# Designing a minibinder for a heme NO-binding domain

The target is a heme NO-binding domain-containing protein from Hyphomicrobiales, and the sequence used here may be a single domain of it.

Target sequence: MYGIVTKAIGDLVVTNHGVAQWEAIQEKAGVEADFLVGNEPYPDDLAYRLVGAAAEVLGCDVDAFLIRFGEHWVLKTGMESYGALLKSGGVSLADFLVKLPNFHTRVSLLYPQLTPPEFSCTDIGAHSMRLHYFTQRPGLTSFMIGLLRGLSTLYETPVRITLVAQKAKGDDHDIFEIDWGAPKE

The binder is a 71-residue minibinder with three helices.

Starting binder sequence: NDAEKKAEEARLLAQIFFYGQTAMMNVGSPEQERRFREGFRELFDDLISNPELSEEVREALRKLKRLFLDN

Predicted structure:
Amino acid sequence: MYGIVTKAIGDLVVTNHGVAQWEAIQEKAGVEADFLVGNEPYPDDLAYRLVGAAAEVLGCDVDAFLIRFGEHWVLKTGMESYGALLKSGGVSLADFLVKLPNFHTRVSLLYPQLTPPEFSCTDIGAHSMRLHYFTQRPGLTSFMIGLLRGLSTLYETPVRITLVAQKAKGDDHDIFEIDWGAPKE
Amino acid sequence: NDAEKKAEEARLLAQIFFYGQTAMMNVGSPEQERRFREGFRELFDDLISNPELSEEVREALRKLKRLFLDN
């Protein structure tokens, strides 16, 4: 199983709640510590089991934990890897999002073994857009909100995110309305 | 020009990370994980070996590859 995903969850928990809470979460999820060392495959949906266990042990909502996890992961990896380049390159959040669908299409054509979720952008205005997110797996809407919040921070662009459609509630797919407001005069 | 190249390279790095993060949460089996790791390694290797990318960006890609694939 994705050791990076489970390690990223553990890093959030250890950082904010300590090692003892992380050990309790692993025990509740039925995960041995040696399975989290590296590249060893785990049973399907291990990340979901860890998220569920974390929410239970920490006494918080699963969706709230997923938002925090996505945000933490983007901020930690972004700040360590490319945050300085974003600032020097003059890249905006809007530019990133608008060009994301073409990037995903191009990667999928060149590397067909990669099966990422699909994105598209509609209703593109000067200060807002709708980001369409197509996933086969349930329960990732809050994680996506977390990722978008982390990107907002990296690009220094505060956003308001509104769910206008949710696959989990019977819609065809998730749709986020993202509003970064008019530039402050 | 130089500023446009820098902007494109910064966006590329951010898109690769976002791609990896969104794709990893959608992997639901050991076989899907194996295929993902193979494809993502190939993507990194192709980009790291591309002389049109600046050395600064190629070094950032080596760090990202280790972060995603060496664990």

The site is mostly helical and rich in aromatic and aliphatic side chains. Binder helix 1 runs along target Y82, F96, F103, W73 and L147, reaching a loop that carries target T135 and R137. Helix 2 meets target Y111, Q113 and L114, while helix 3 lies beside target T77, S81 and L85.

All structures and changes in binding described here are computational predictions, not experimental observations. Each trial makes two substitutions in the current lead, initially the starting binder, and is judged against it. Substitutions always refer to binder residues.

## Trial 1: K6E and L69F

Binder K6, in helix 1, grazes target G89, and binder L69, in helix 3, is only loosely in touch with target I4 and N39. The pair is predicted to be damaging and is dropped.

E6 stays peripheral, and the new phenylalanine makes a backbone hydrogen bond to target N39 without finding a surface for its ring. Binder M25 and F36 lose contact with target F69 and Y2, respectively. The pair may disturb existing packing while offering little in return.

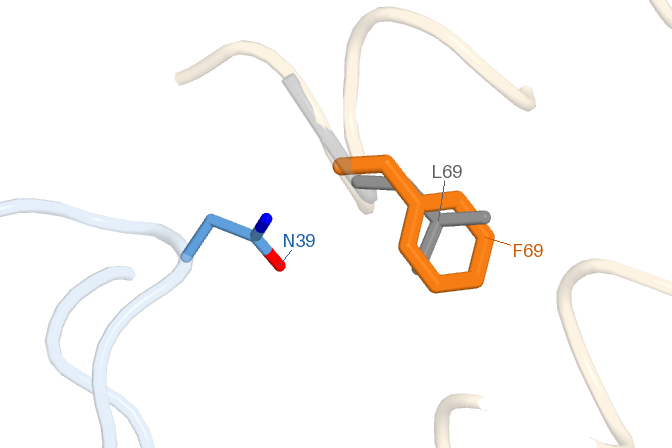
L69F beside target N39, with the old side chain in gray, the new one in orange and the target in blue. Each close-up shows one of several predicted models, with close polar atoms joined by dashes; only those that persist from model to model count as bonds in the text.

## Trial 2: A14D and F40L

In helix 1, binder A14 rests against target Y82 and F96, while F40 in helix 2 covers target L114. The substitutions are predicted to be tolerated, and the current lead stays.

D14 hydrogen-bonds to target Y82 and Y155, whereas L40 nearly lets go of target L114. The tyrosine hydroxyls may compensate for placing a carboxylate among aromatic rings, though opposing effects of the two changes could also cancel.

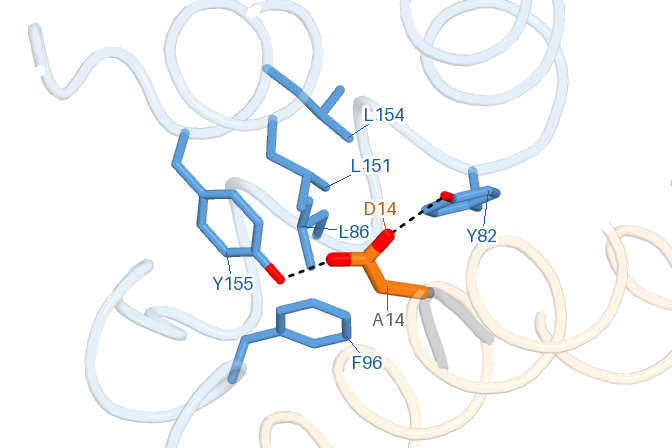
A14D among target Y82, L86, F96, L151, L154 and Y155.

## Trial 3: A10K and L13V

Both positions are in helix 1, where binder A10 touches target L86 and binder L13 lies against target Y82 and L85. With this pair predicted to be tolerated but no better, neither substitution is kept.

K10 reaches target L85 and S88, and V13 retains only target L85. The salt bridge from binder R11 to target D95 disappears. This edge of the site seems able to trade one modest contact for another.

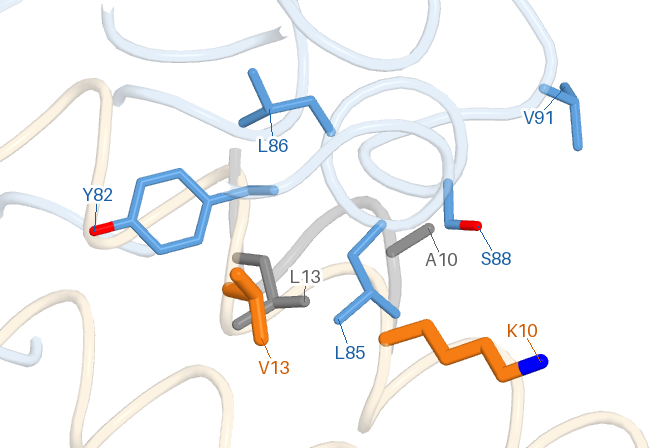
A10K and L13V near target Y82, L85, L86, S88 and V91.

## Trial 4: Q21I and G39L

Binder Q21, in helix 1, sits against target W73 and L147. Binder G39, in helix 2, scarcely reaches target Y111, Q113 and L114. Together the substitutions are predicted to be advantageous, and both enter the current lead.

I21 keeps the glutamine's partners and adds target F143, while L39 makes firm contact with the residues glycine only approached. Isoleucine plausibly suits this nonpolar pocket better than an amide does. Leucine fills a gap and also favors a helix more than glycine. Either or both could explain the gain.

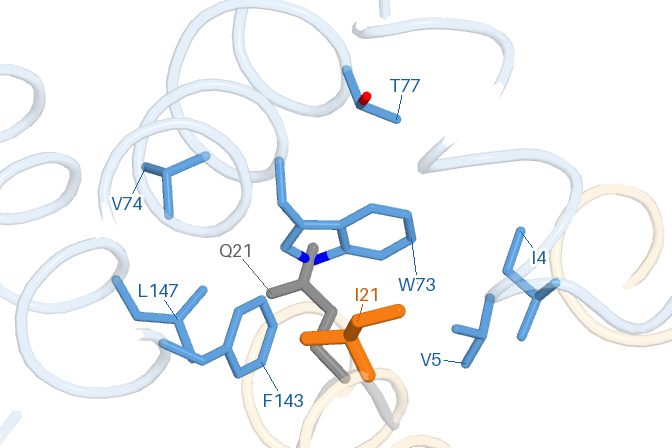
Q21I with target I4, V5, W73, V74, T77, F143 and L147.

## Trial 5: Y19A and S49G

Binder Y19, in helix 1, nestles among target F103, H104, P116 and F119 and hydrogen-bonds to H104. Binder S49, in helix 2, has no consistent target partner. The pair is predicted to be strongly damaging and is discarded.

A19 still touches target F103 and H104, but loses the hydrogen bond and the reach to P116 and F119. G49 remains clear of the target. The cavity left by the ring is the likeliest cause, although glycine may also loosen helix 2.

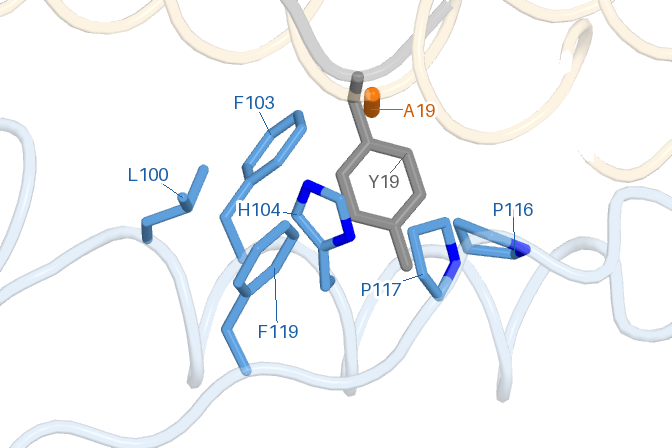
Y19A with target L100, F103, H104, P116, P117 and F119.

## Trial 6: L39I and A60W

Binder L39 contacts target Y111, Q113 and L114, and binder A60, in helix 3, touches target Y82. This combination is predicted to be severely damaging, so the current lead stands.

I39 keeps the same partners, and W60 meets target S81 as well as Y82. Along helix 1, binder F18 loses target M144 and binder F17 loses its backbone hydrogen bond to target W73. The bulky indole may shift how the binder sits, and the β-branched isoleucine may strain helix 2.

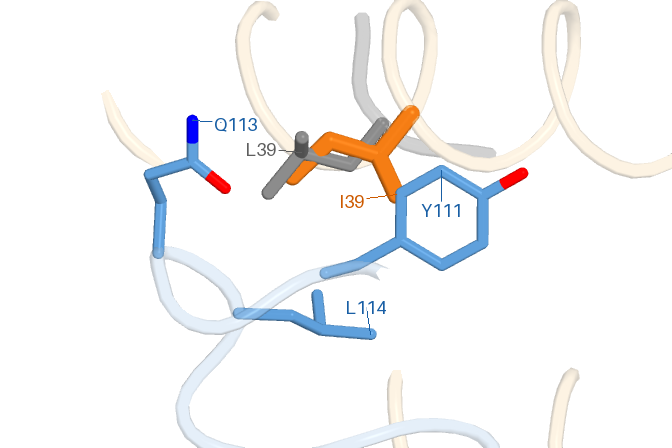
L39I beside target Y111, Q113 and L114.

## Trial 7: A60W and D70A

Tryptophan again replaces binder A60 next to target Y82, now paired with a change at binder D70, a tail residue that brushes target K7. The result is predicted to be damaging, and neither substitution is retained.

W60 spreads over target S81, Y82 and L85, while A70 has no steady partner. Binder F18 again loses target M144. That repeated loss suggests tryptophan gains local contact at the expense of deeper packing, although A60W is never tested alone.

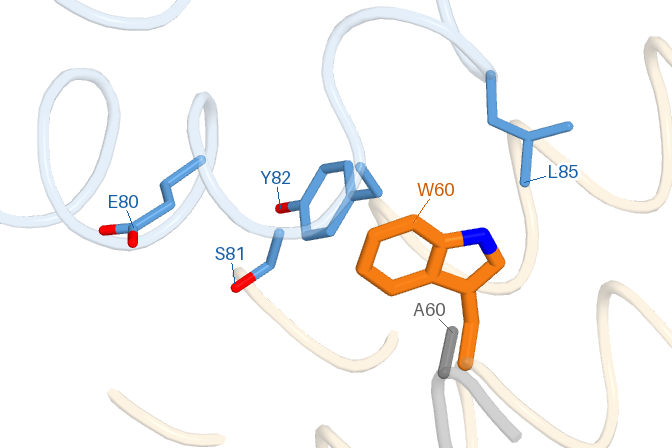
A60W near target E80, S81, Y82 and L85.

## Trial 8: F17H and M24F

In helix 1, binder F17 lies against target W73, T77 and G78, with a backbone hydrogen bond to W73. Binder M24 touches target I4. The pair is predicted to be advantageous, and both substitutions are carried forward.

H17 preserves those contacts and adds hydrogen bonds to the side chains of target W73, T77 and Y82 and the backbone of W73 and G78. F24 still meets target I4. Histidine offers a flat ring that can both donate and accept hydrogen bonds, which appears to suit this partly polar patch. A contribution from F24 remains possible.

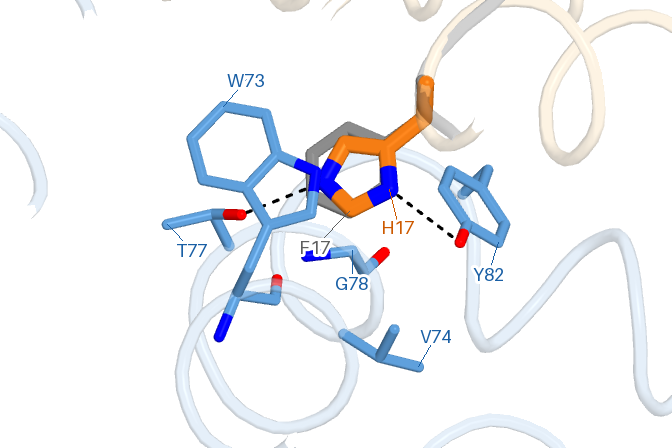
F17H with target W73, V74, T77, G78 and Y82.

## Trial 9: A60V and L67M

In helix 3, binder A60 now only skims target S81 and L85, while binder L67 leans on target W73 and T77. These changes are predicted to be tolerated, leaving the current lead in place.

V60 contacts target S81 as binder L64 loses it, and M67 keeps the leucine's partners. Modest nonpolar exchanges seem to fit here without adding much.

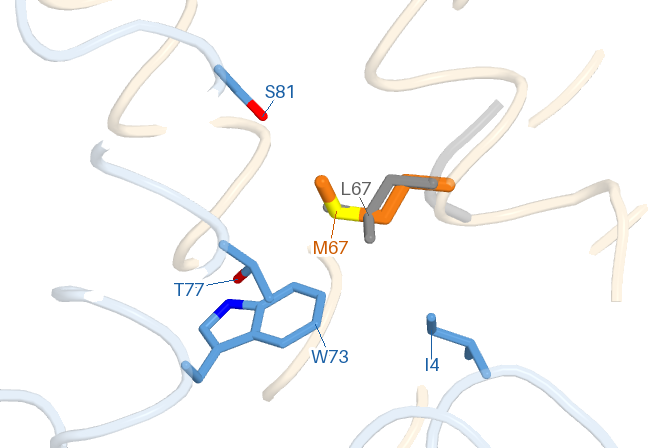
L67M beside target I4, W73, T77 and S81.

## Trial 10: A60D and F68A

This trial replaces binder A60, at the fringe of target S81 and L85, and binder F68, whose ring in helix 3 meets target W73. The pair is predicted to be strongly damaging and is set aside.

D60 makes only faint contact with target Y82. A68 loses target W73, and binder H17 also loses a hydrogen bond to that tryptophan. Removing the ring may unsettle this aromatic cluster, while an aspartate without a polar partner may impose its own cost.

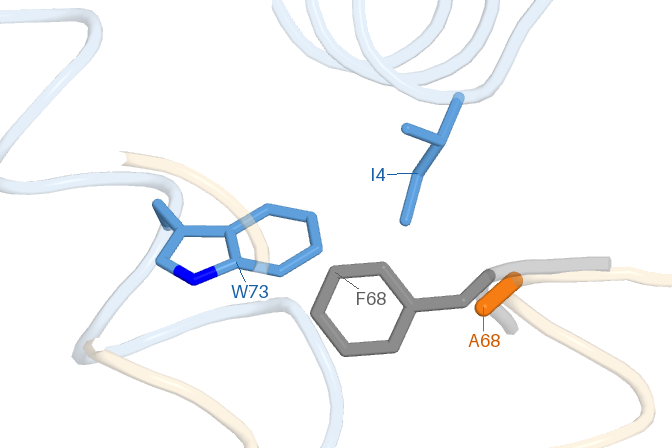
F68A near target I4 and W73.

## Trial 11: H17T and V57W

Binder H17 holds a hydrogen-bond network with target W73, T77, G78 and Y82. Binder V57, in helix 3, lightly touches target L85. The substitutions are predicted to be damaging and are not adopted.

T17 keeps the backbone hydrogen bond to target W73 and some packing, but loses the rest of the network. W57 settles against target L85. Threonine is probably too short to stand in for histidine, though the added bulk at binder position 57 could also matter.

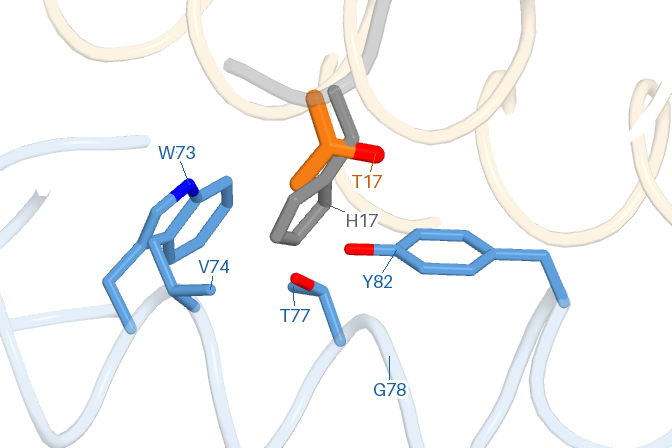
H17T with target W73, V74, T77, G78 and Y82.

## Trial 12: F40Y and N71A

Binder F40 contacts target L114, and the binder's last residue, N71, lies against target M1 and G3. Changing both is predicted to be tolerated, and the current lead is unchanged.

Y40 only grazes target F103, and A71 only grazes target K7. Losing the old contacts at no apparent cost suggests that they are secondary, as F40L also implied for binder position 40.

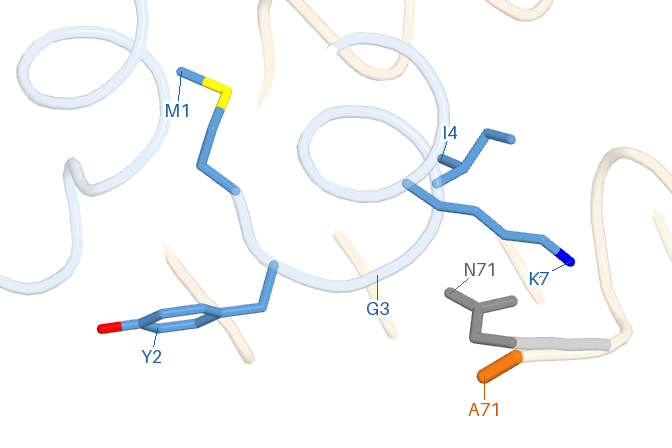
N71A near target M1, Y2, G3, I4 and K7.

## Trial 13: I21K and N26D

Binder I21 occupies the pocket of target W73, F143 and L147. At the end of helix 1, binder N26 touches target P117 and R137 and hydrogen-bonds to target T135. The pair is predicted to be damaging, so both original residues stay.

K21 hydrogen-bonds to target T77 but loses F143, and binder H17 gives up hydrogen bonding to target W73 through the backbone. D26 retains the asparagine's contacts, forming no salt bridge with target R137. A charge in the nonpolar pocket is the more plausible liability.

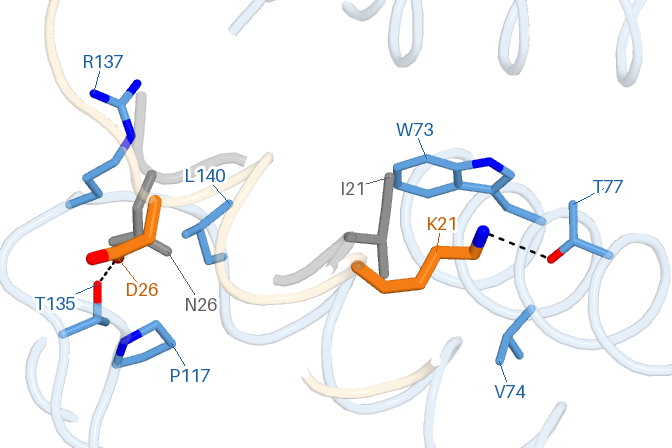
N26D and I21K with target W73, V74, T77, P117, T135, R137 and L140.

## Trial 14: L13A and Q15L

In helix 1, binder L13 touches target Y82. Binder Q15 lies among target F96, L100 and F103 and hydrogen-bonds to the backbone of F96. The combination is predicted to be advantageous and joins the current lead.

A13 still reaches target Y82. L15 gives up the hydrogen bond, keeps the nonpolar partners and adds target K99, while binder R11 loses its salt bridge to target D95. Leucine likely matches this hydrophobic surface better than glutamine, although the smaller residue at binder position 13 may help too.

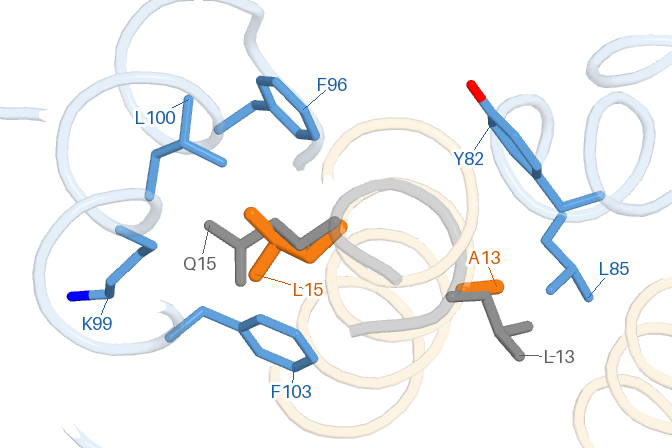
Q15L and L13A with target Y82, L85, F96, K99, L100 and F103.

## Trial 15: R11Q and H17I

Binder R11, in helix 1, runs along target F96 and K99. Binder H17 touches target Y82 and hydrogen-bonds to target W73, T77 and G78. Replacing them is predicted to be highly damaging, and the pair is rejected.

Q11 gains hydrogen bonds to target K99 and Y155. I17 retains contact with target T77 and Y82 but makes no hydrogen bonds. As with H17T, loss of the histidine network is a likely cause, though R11Q may share responsibility.

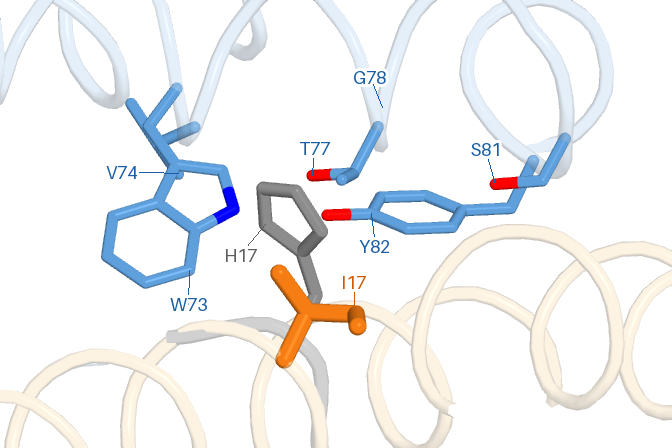
H17I with target W73, V74, T77, G78, S81 and Y82.

## The resulting design

The best design comes from trial 14 and carries L13A, Q15L, F17H, Q21I, M24F and G39L. It is predicted to bind far better than the starting binder, and its interface is modelled with confidence.

Final binder sequence: NDAEKKAEEARLAALIHFYGITAFMNVGSPEQERRFRELFRELFDDLISNPELSEEVREALRKLKRLFLDN

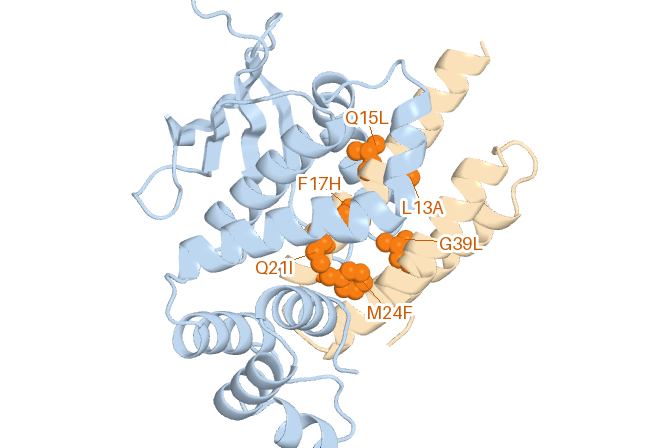
The final complex, with the target in pale blue, the binder in pale orange and side chains that differ from the start as orange spheres.

## What this target wants from a binder

The predictions favor an interface carried by helix 1, although paired substitutions leave individual contributions uncertain. Its nonpolar positions are binder L15 against target F96, L100 and F103, and binder I21 against target W73, F143 and L147. Binder F18 and M25, never varied, also reach into hydrophobic parts of the site.

Rings with hydrogen-bonding groups are favored at binder position 17, where histidine engages target W73, T77 and G78, and position 19, where tyrosine meets target F103 and H104. In support, binder L39 lies against target Y111, and binder F68 against target W73.

Binder positions 10, 13, 40, 67 and 71 appear more forgiving, and position 60 does best with alanine or valine. The predictions argue against tryptophan or aspartate at binder position 60, lysine at 21, threonine or isoleucine at 17, and trimming the rings at 19 or 68 to alanine.